The target is a bacterial DUF192 domain-containing protein.

Its sequence is: MKKSLVILAALGWVFCAGQAAKDKFVKVYLPDGFAVTAELAVTDEARQQGLMYREKMAENQGMLFVFEGEDIHAFWMKNMRFAIDIIWLDSQKRIVHLESSVPPCAGDPCPSYVPKSSAMYVLELDSGAAERHGLELYKRLEFVLPKALPGNAPAVQPD

Our starting minibinder is: SMSPEDRRRYRALMAEMAVLRALIREYLAREENGEGSEEDERILDELFEMLATAHSQAGELAQQ

Computed backbone of the complex, before any changes:
């Protein structure tokens, strides 16, 4: 009986599945070379949740929102517990809009932050990160998204 | 989950936001092509305000 053949096939398949599970985070390099470990938000549900109810975020942590298409993606600070910087990126990963030191929503209704340009990605960072790292319009960030994004299945939702 | 009335309002807000984003993209494209006017800038400012309001209202319904 060929035990090695079965093990190799199983390990190969499990390795692919294990790699998909590891794709909850991505390393984002800021223009100054600073590395941020960003949690991926790629489904409608993950993007709506965002960093809501989180207690804090370290200076080397963030959240990268990934959209299905470039559009005017508005954000808000509902149920946030700390201030953040919000960075909108185009499909070429260039900064197209910034909101610095955005405070938690004080009470309903929460204001929305609407970018002045279409974006493909949004990076949420520790408050003040944009100033500390010299983030400016049209500077490019570097990151590599996994080829199979977590939860990126076609939505079949009644409405 | 949402009541039937809130679900209708949410769908209407989502449809409104889709129209607003499409209009904003159109006006931004005109500006990038050097075809924008002072009237276009005023309209664009209003569209951004409308989108911000609709986004906040839709979010309230979705989070309740």
């Amino acid at each position: 009986m060929k035990k090695s053949l079965v093990i190799l096939a199983a390990l190969g398949w499990v390795f692919c599945a294990g790699q998909a599970a590891k794709d909850k985070f991505v390393k984002v390099y800021l223009p100054d070379g600073f590395a941020v470990t960003a949690e991926l938000a790629v489904t409608d549900e993950a993007r709506q949740q965002g960093l809501m109810y989180r207690e804090k975020m370290a200076e080397n942590q963030g959240m990268l929102f990934v959209f299905e298409g470039e559009d005017i993606h508005a954000f808000w600070m509902k149920n946030m517990r700390f201030a953040i910087d919000i960075i909108w990126l185009d499909s070429q990963k260039r900064i197209v809009h910034l909101e610095s030191s955005v405070p938690p929503c004080a009470g309903d209704p929460c204001p929305s932050y609407v970018p002045k340009s279409s974006a493909m990605y949004v990076l949420e960072l520790d408050s003040g990160a944009a100033e500390r790292h010299g983030l400016e319009l049209y500077k490019r960030l570097e990151f590599v998204l996994p080829k199979a994004l977590p939860g990126n299945a076609p939505a079949v939702q009644p409405d | 989950s949402m009541s039937p009335e809130d679900r209708r309002r949410y769908r209407a807000l989502m449809a409104e936001m889709a129209v607003l984003r499409a209009l904003i993209r159109e006006y931004l494209a005109r500006e990038e092509n050097g075809e924008g006017s002072e009237e276009d800038e005023r309209i664009l400012d209003e569209l951004f305000e409308m989108l911000a309001t609709a986004h906040s209202q839709a979010g309230e319904l979705a989070q309740q």

The structures and effects described here all come from a prediction model, not from measurement, and real binding may differ.

We begin with R11N, on the binder's first helix. This mutant's affinity is estimated to be close to that of the starting design. Neither arginine nor asparagine keeps a steady hold on the target here, which probably explains why losing the charge matters so little. The starting design remains our best so far, the incumbent.

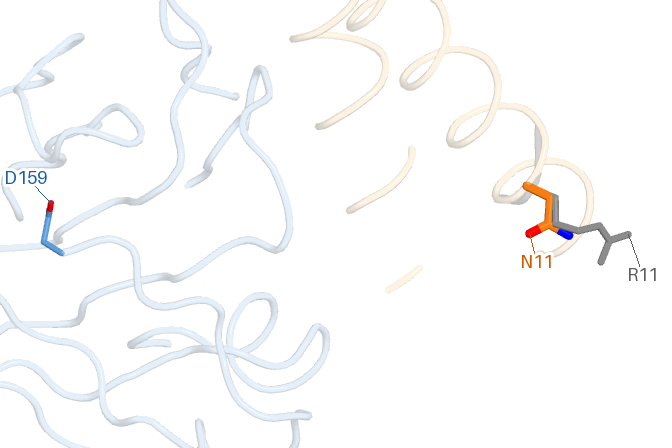
R11N is shown with target D159, with the old side chain in gray, the new one in orange and the target residue in blue. Throughout, dashed lines are the polar contacts of just the one model drawn; the text follows the consensus of the predictions, so the two can differ.

Next is E60L, on the second helix, which seems to hurt predicted binding. The glutamate rests against target W76 and D108 and forms a salt bridge with target K78. Leucine removes a negative charge close to D108, but also gives up the bridge, and the model cannot place the mutant reliably. A greasy side chain may be a poor match for these charged surroundings. We keep E60.

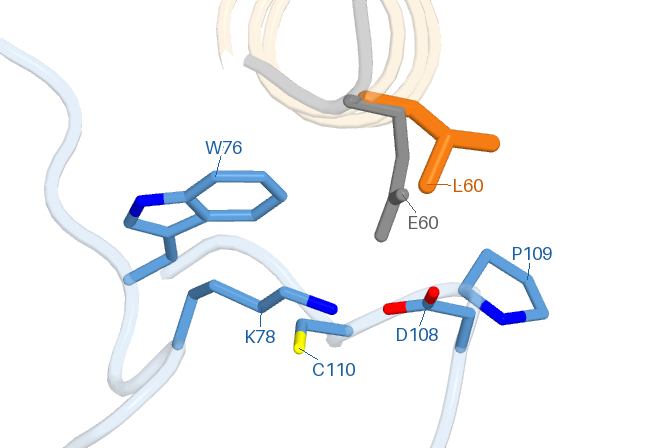
E60L is shown with target W76, K78, D108, P109 and C110.

On the same helix, the S56T swap increases modelled affinity. Serine hydrogen-bonds to the backbone of target C110 and, through both its side chain and its backbone, to target S112. Threonine keeps those bonds and also reaches the S112 backbone, while binder E60 loses its bridge to target K78. Perhaps the added methyl group steadies the hydroxyl against this target loop. This mutant becomes the incumbent.

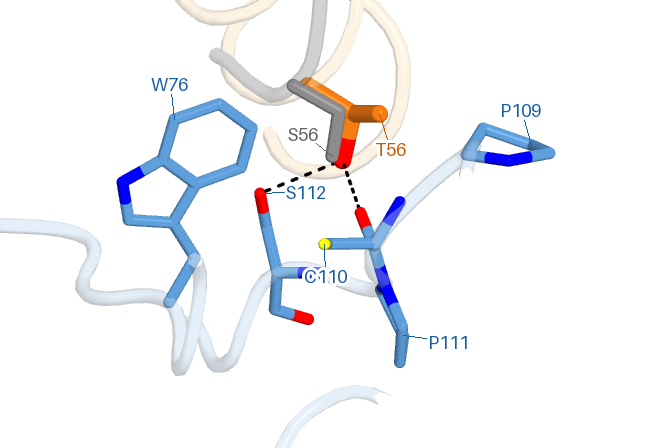
S56T appears with target W76 and the stretch from P109 to S112.

D45V, compared with the new incumbent, is predicted to reduce affinity sharply. The aspartate, on the second helix, has no lasting contact with the target, yet the valine mutant has no dependable binding pose. The contacts don't explain this loss, and D45 stays.

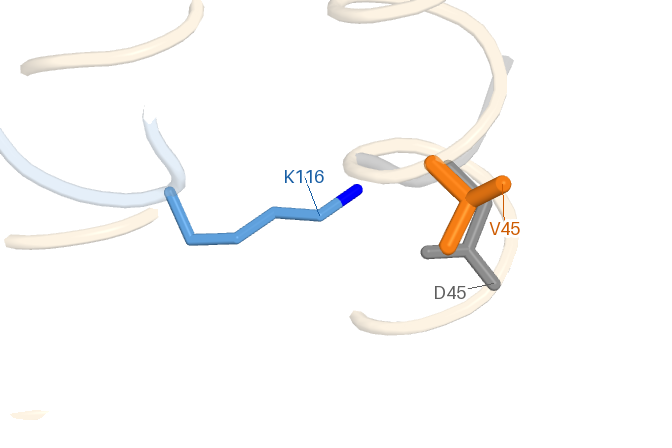
D45V is overlaid on the earlier design's pose, with target K116 drawn.

Here is the call for I24R, on the first helix: predicted binding is far down. Isoleucine lies against target I72, pairing one hydrocarbon side chain with another. With arginine, the model is unsure where the binder sits. A long, charged group probably suits this nonpolar spot badly, and we retain I24.

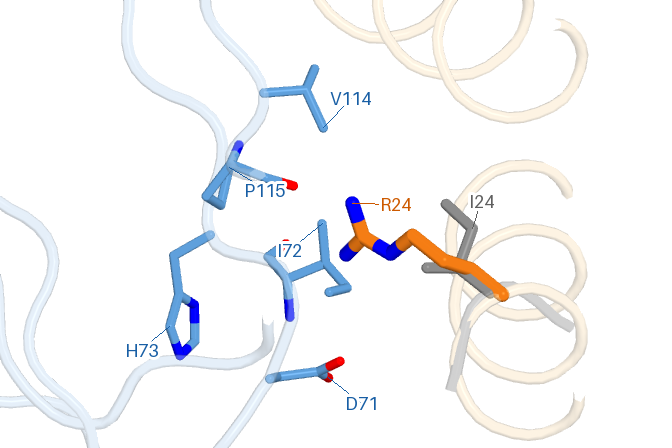
I24R is laid onto the earlier pose, with target D71, I72, H73, V114 and P115.

For T56I, the model expects binding to fall steeply. Isoleucine is branched like threonine, but lacks the hydroxyl that can hydrogen-bond to target C110 and S112, and no trustworthy pose emerges. The likely lesson is that branching alone cannot satisfy this loop, which offers polar partners. T56 stays.

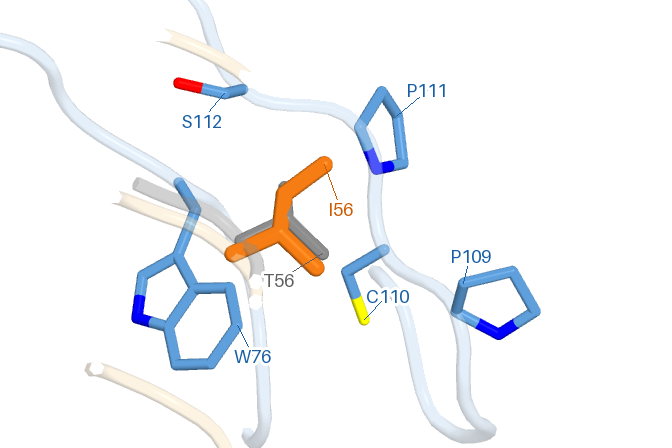
T56I is shown with target W76 and P109 through S112.

Now we pair I24N with F48W, a swap on each helix. This mutant's affinity is estimated to be far below the incumbent's. Asparagine still touches target I72, and tryptophan lies against target V114 and K116 as phenylalanine does, so the contacts give no clear explanation. A polar amide may be a poor partner for I72, or the larger ring may fit awkwardly, but we cannot separate the effects. Neither swap is kept.

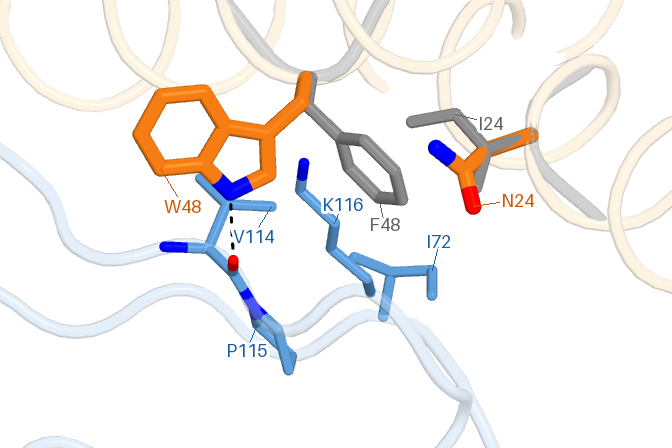
I24N and F48W appear with target I72, V114, P115 and K116, with the old binder laid onto the new pose.

Our comment on S1G is that it seems not to matter for predicted binding. This position is in a loop at the binder's amino terminus, where neither serine nor glycine steadily engages the target. There is presumably little to gain or lose, and the incumbent stands.

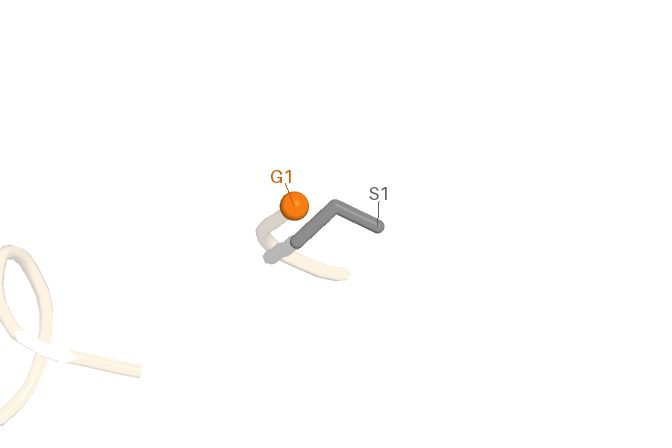
S1G is shown with no target residue near enough to draw.

In the binder's second helix, the H55L swap greatly decreases computed affinity. Histidine nestles against target A74, F75, W76 and S112, and hydrogen-bonds to S112 and the backbone of A74. It thus links separate stretches of the target chain. Leucine offers neither a flat ring nor hydrogen-bonding nitrogens, which may be why the model cannot settle on a pose. We keep H55.

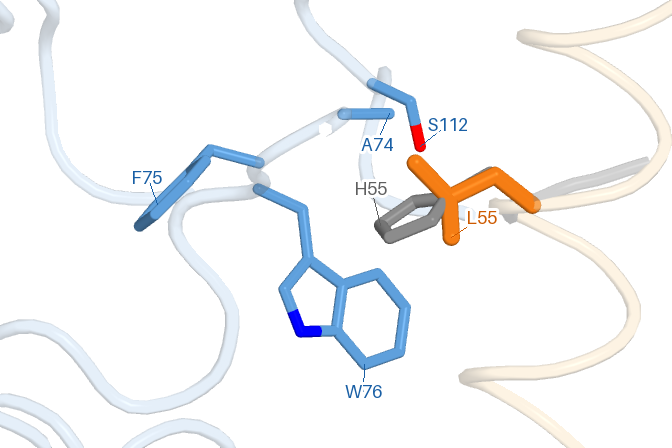
H55L is overlaid on the earlier pose, with target A74, F75, W76 and S112.

T56Q, set against the incumbent, is predicted to reduce affinity by a wide margin. Glutamine still bonds to the backbone of target C110, and now leans on target P109 and C110. Its own backbone still bonds to target S112, but threonine's side-chain bonds to that residue are gone. Being polar is apparently not enough, and the longer side chain may overshoot S112. Threonine remains.

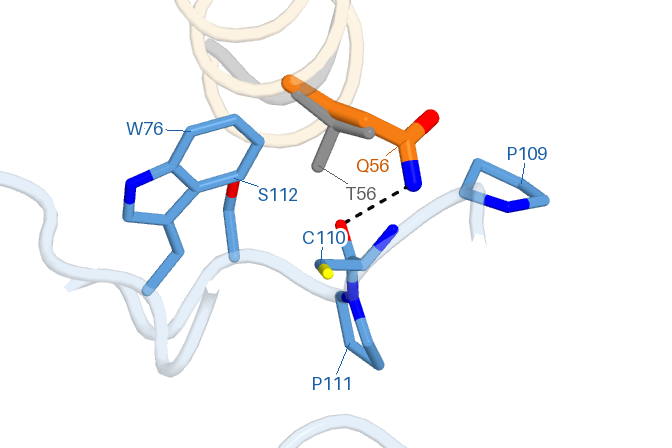
T56Q appears with target W76, P109, C110, P111 and S112.

The call for G59S, on the second helix, is that predicted binding is down. Glycine only grazes target W76, whereas serine presses against it, and binder E60 gains contact with that ring too. So added contact need not help. One possibility is that glycine leaves room for the tryptophan and even a small side chain crowds it. We stay with G59.

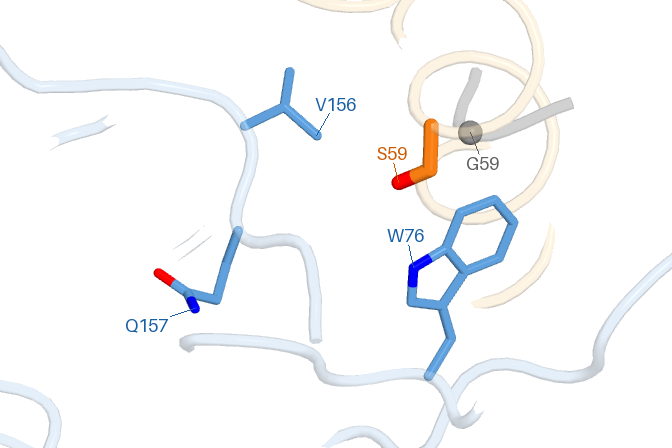
G59S is shown with target W76, V156 and Q157.

For Q63M, near the end of the second helix, the model expects binding to rise. In the incumbent, glutamine rests on target W76. Methionine holds that contact and also reaches target M52. A flexible, nonpolar side chain plausibly suits a tryptophan and another methionine better than an amide does. The new incumbent carries both T56 and M63.

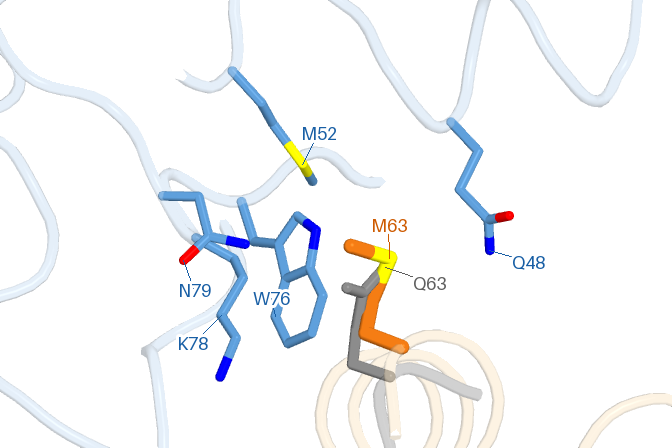
Q63M appears with target Q48, M52, W76, K78 and N79.

The next mutant combines R21F and T56N, and its estimated affinity is much lower than the incumbent's. R21, on the first helix, lies against target D71 and I72 and forms a salt bridge with D71, which phenylalanine cannot do. Asparagine, meanwhile, puts an amide in place of the hydroxyl facing target C110 and S112. The resulting pose is uncertain, and either swap or both could be responsible. We take neither forward.

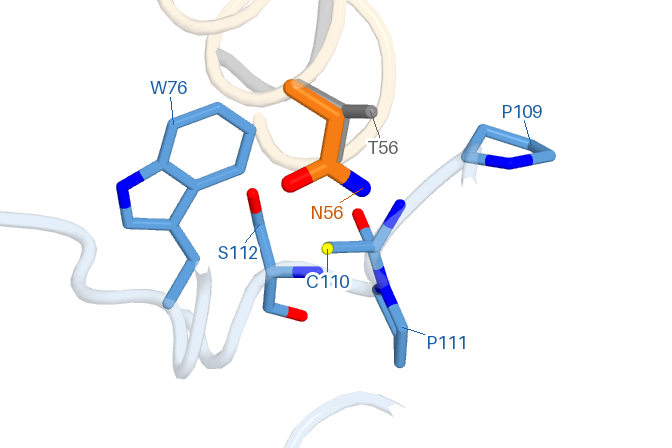
T56N is laid onto the earlier pose, with target W76 and P109 through S112.

Taken together, F48R and T56S seem to make little difference to predicted binding. Arginine keeps phenylalanine's contacts with target V114 and K116 and adds a hydrogen bond to the K116 backbone. Serine preserves the bonds to target C110 and S112 and reaches the S112 backbone, which threonine no longer does in this incumbent. Since threonine fared better than serine earlier, a gain at binder position 48 might be offsetting a loss at 56. The incumbent is unchanged.

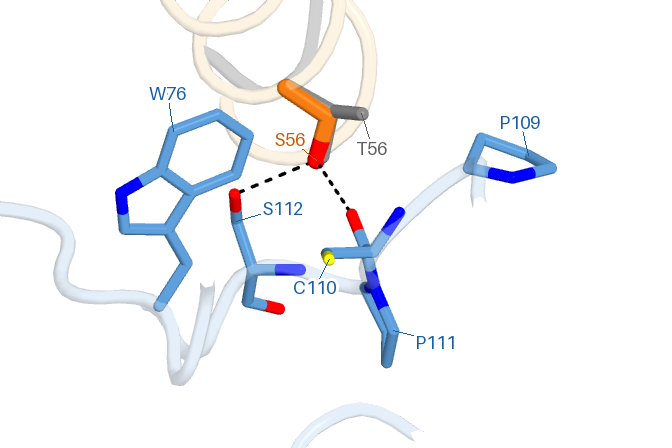
T56S is shown with target W76, P109, C110, P111 and S112.

Within the binder, making E16A and F48R together increases modelled affinity. Position 16, on the first helix, has no stable target contact before or after. Arginine again lies along target V114 and K116 and bonds to the K116 backbone, while the backbone of binder T56 loses its bond to target S112. The arginine's new bond is a tempting explanation, but neither swap is tested alone, so the credit belongs to the pair. Both join the incumbent.

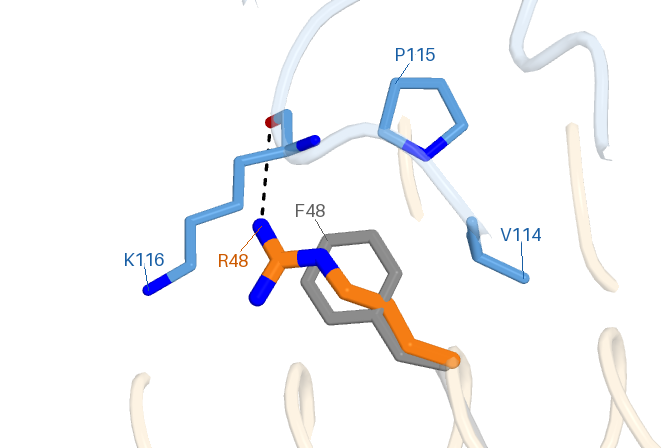
F48R appears with target V114, P115 and K116.

R48E, compared with that incumbent, is predicted to reduce affinity severely. Glutamate's side chain cannot donate the hydrogen bond that arginine makes to the backbone of target K116, and it has less hydrocarbon to lay against target V114. The model finds no convincing pose. You might expect an acid to suit a nearby lysine, but the useful features here appear to be a nonpolar surface and a backbone oxygen. R48 stays.

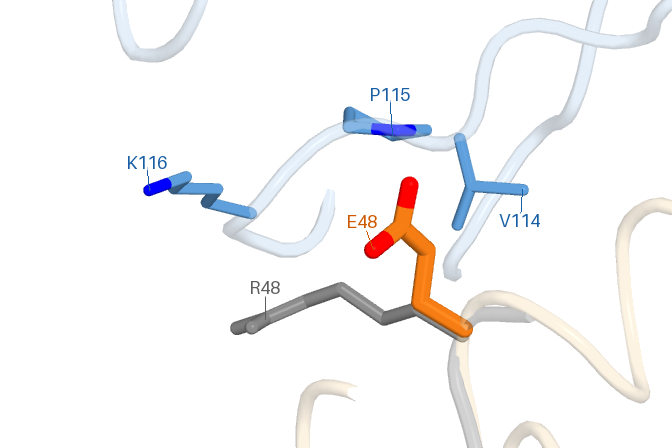
R48E is overlaid on the earlier pose, with target V114, P115 and K116.

Here is the call for R48K: predicted binding is down. Lysine keeps the positive charge and the contact with target V114, but loses both the packing against target K116 and the bond to its backbone. That suggests arginine's reach and flat guanidinium group matter beyond charge alone. We keep the arginine.

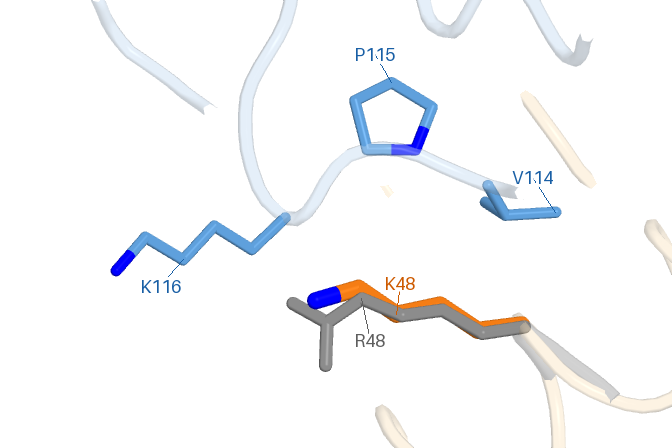
R48K is shown with target V114, P115 and K116.

The best design overall therefore carries E16A, F48R, S56T and Q63M. It is predicted to bind far better than the starting design, and the model is confident in its interface.

Its sequence is: SMSPEDRRRYRALMAAMAVLRALIREYLAREENGEGSEEDERILDELREMLATAHTQAGELAMQ

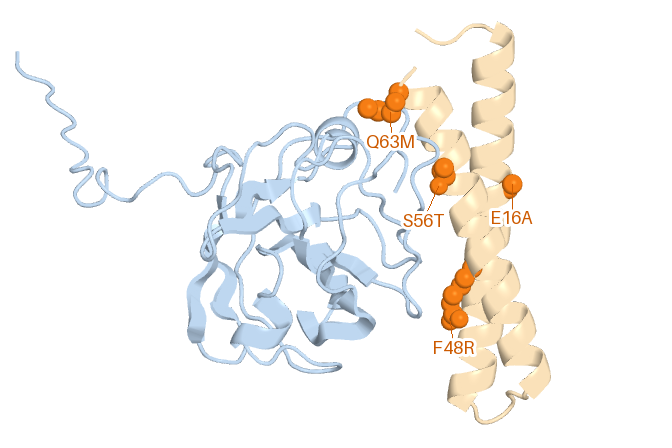
The final complex shows the target in pale blue and the binder in pale orange, with side chains that differ from the start as orange spheres.

So what does this target want from a binder? The predictions favor helices that present closely matched side chains to a site made mostly of loops. On the binder's first helix, that means positive R21 and R25 bridging to target D71, and nonpolar I24 against target I72, although neither arginine is tested alone.

On the second helix, they favor arginine at 48, which can both lie along target V114 and K116 and bond to the backbone, though phenylalanine is also accommodated. Binder L51 supplies nonpolar contact with target I72 and V114, and the binder's small A52 sits against target S112. At the center, the model prefers histidine at 55, for packing and hydrogen bonding together, and a short hydroxyl side chain at 56, preferably threonine. Around target W76, it favors glycine at binder position 59, glutamate at 60 and methionine at 63, which also touches target Q48 and M52.

The predictions argue against arginine at binder position 24, glutamate or lysine at 48, leucine at 55 or 60, isoleucine or glutamine at 56, and serine at 59. They also disfavor valine at 45, a reminder that a residue with no steady target contact is not always free to change.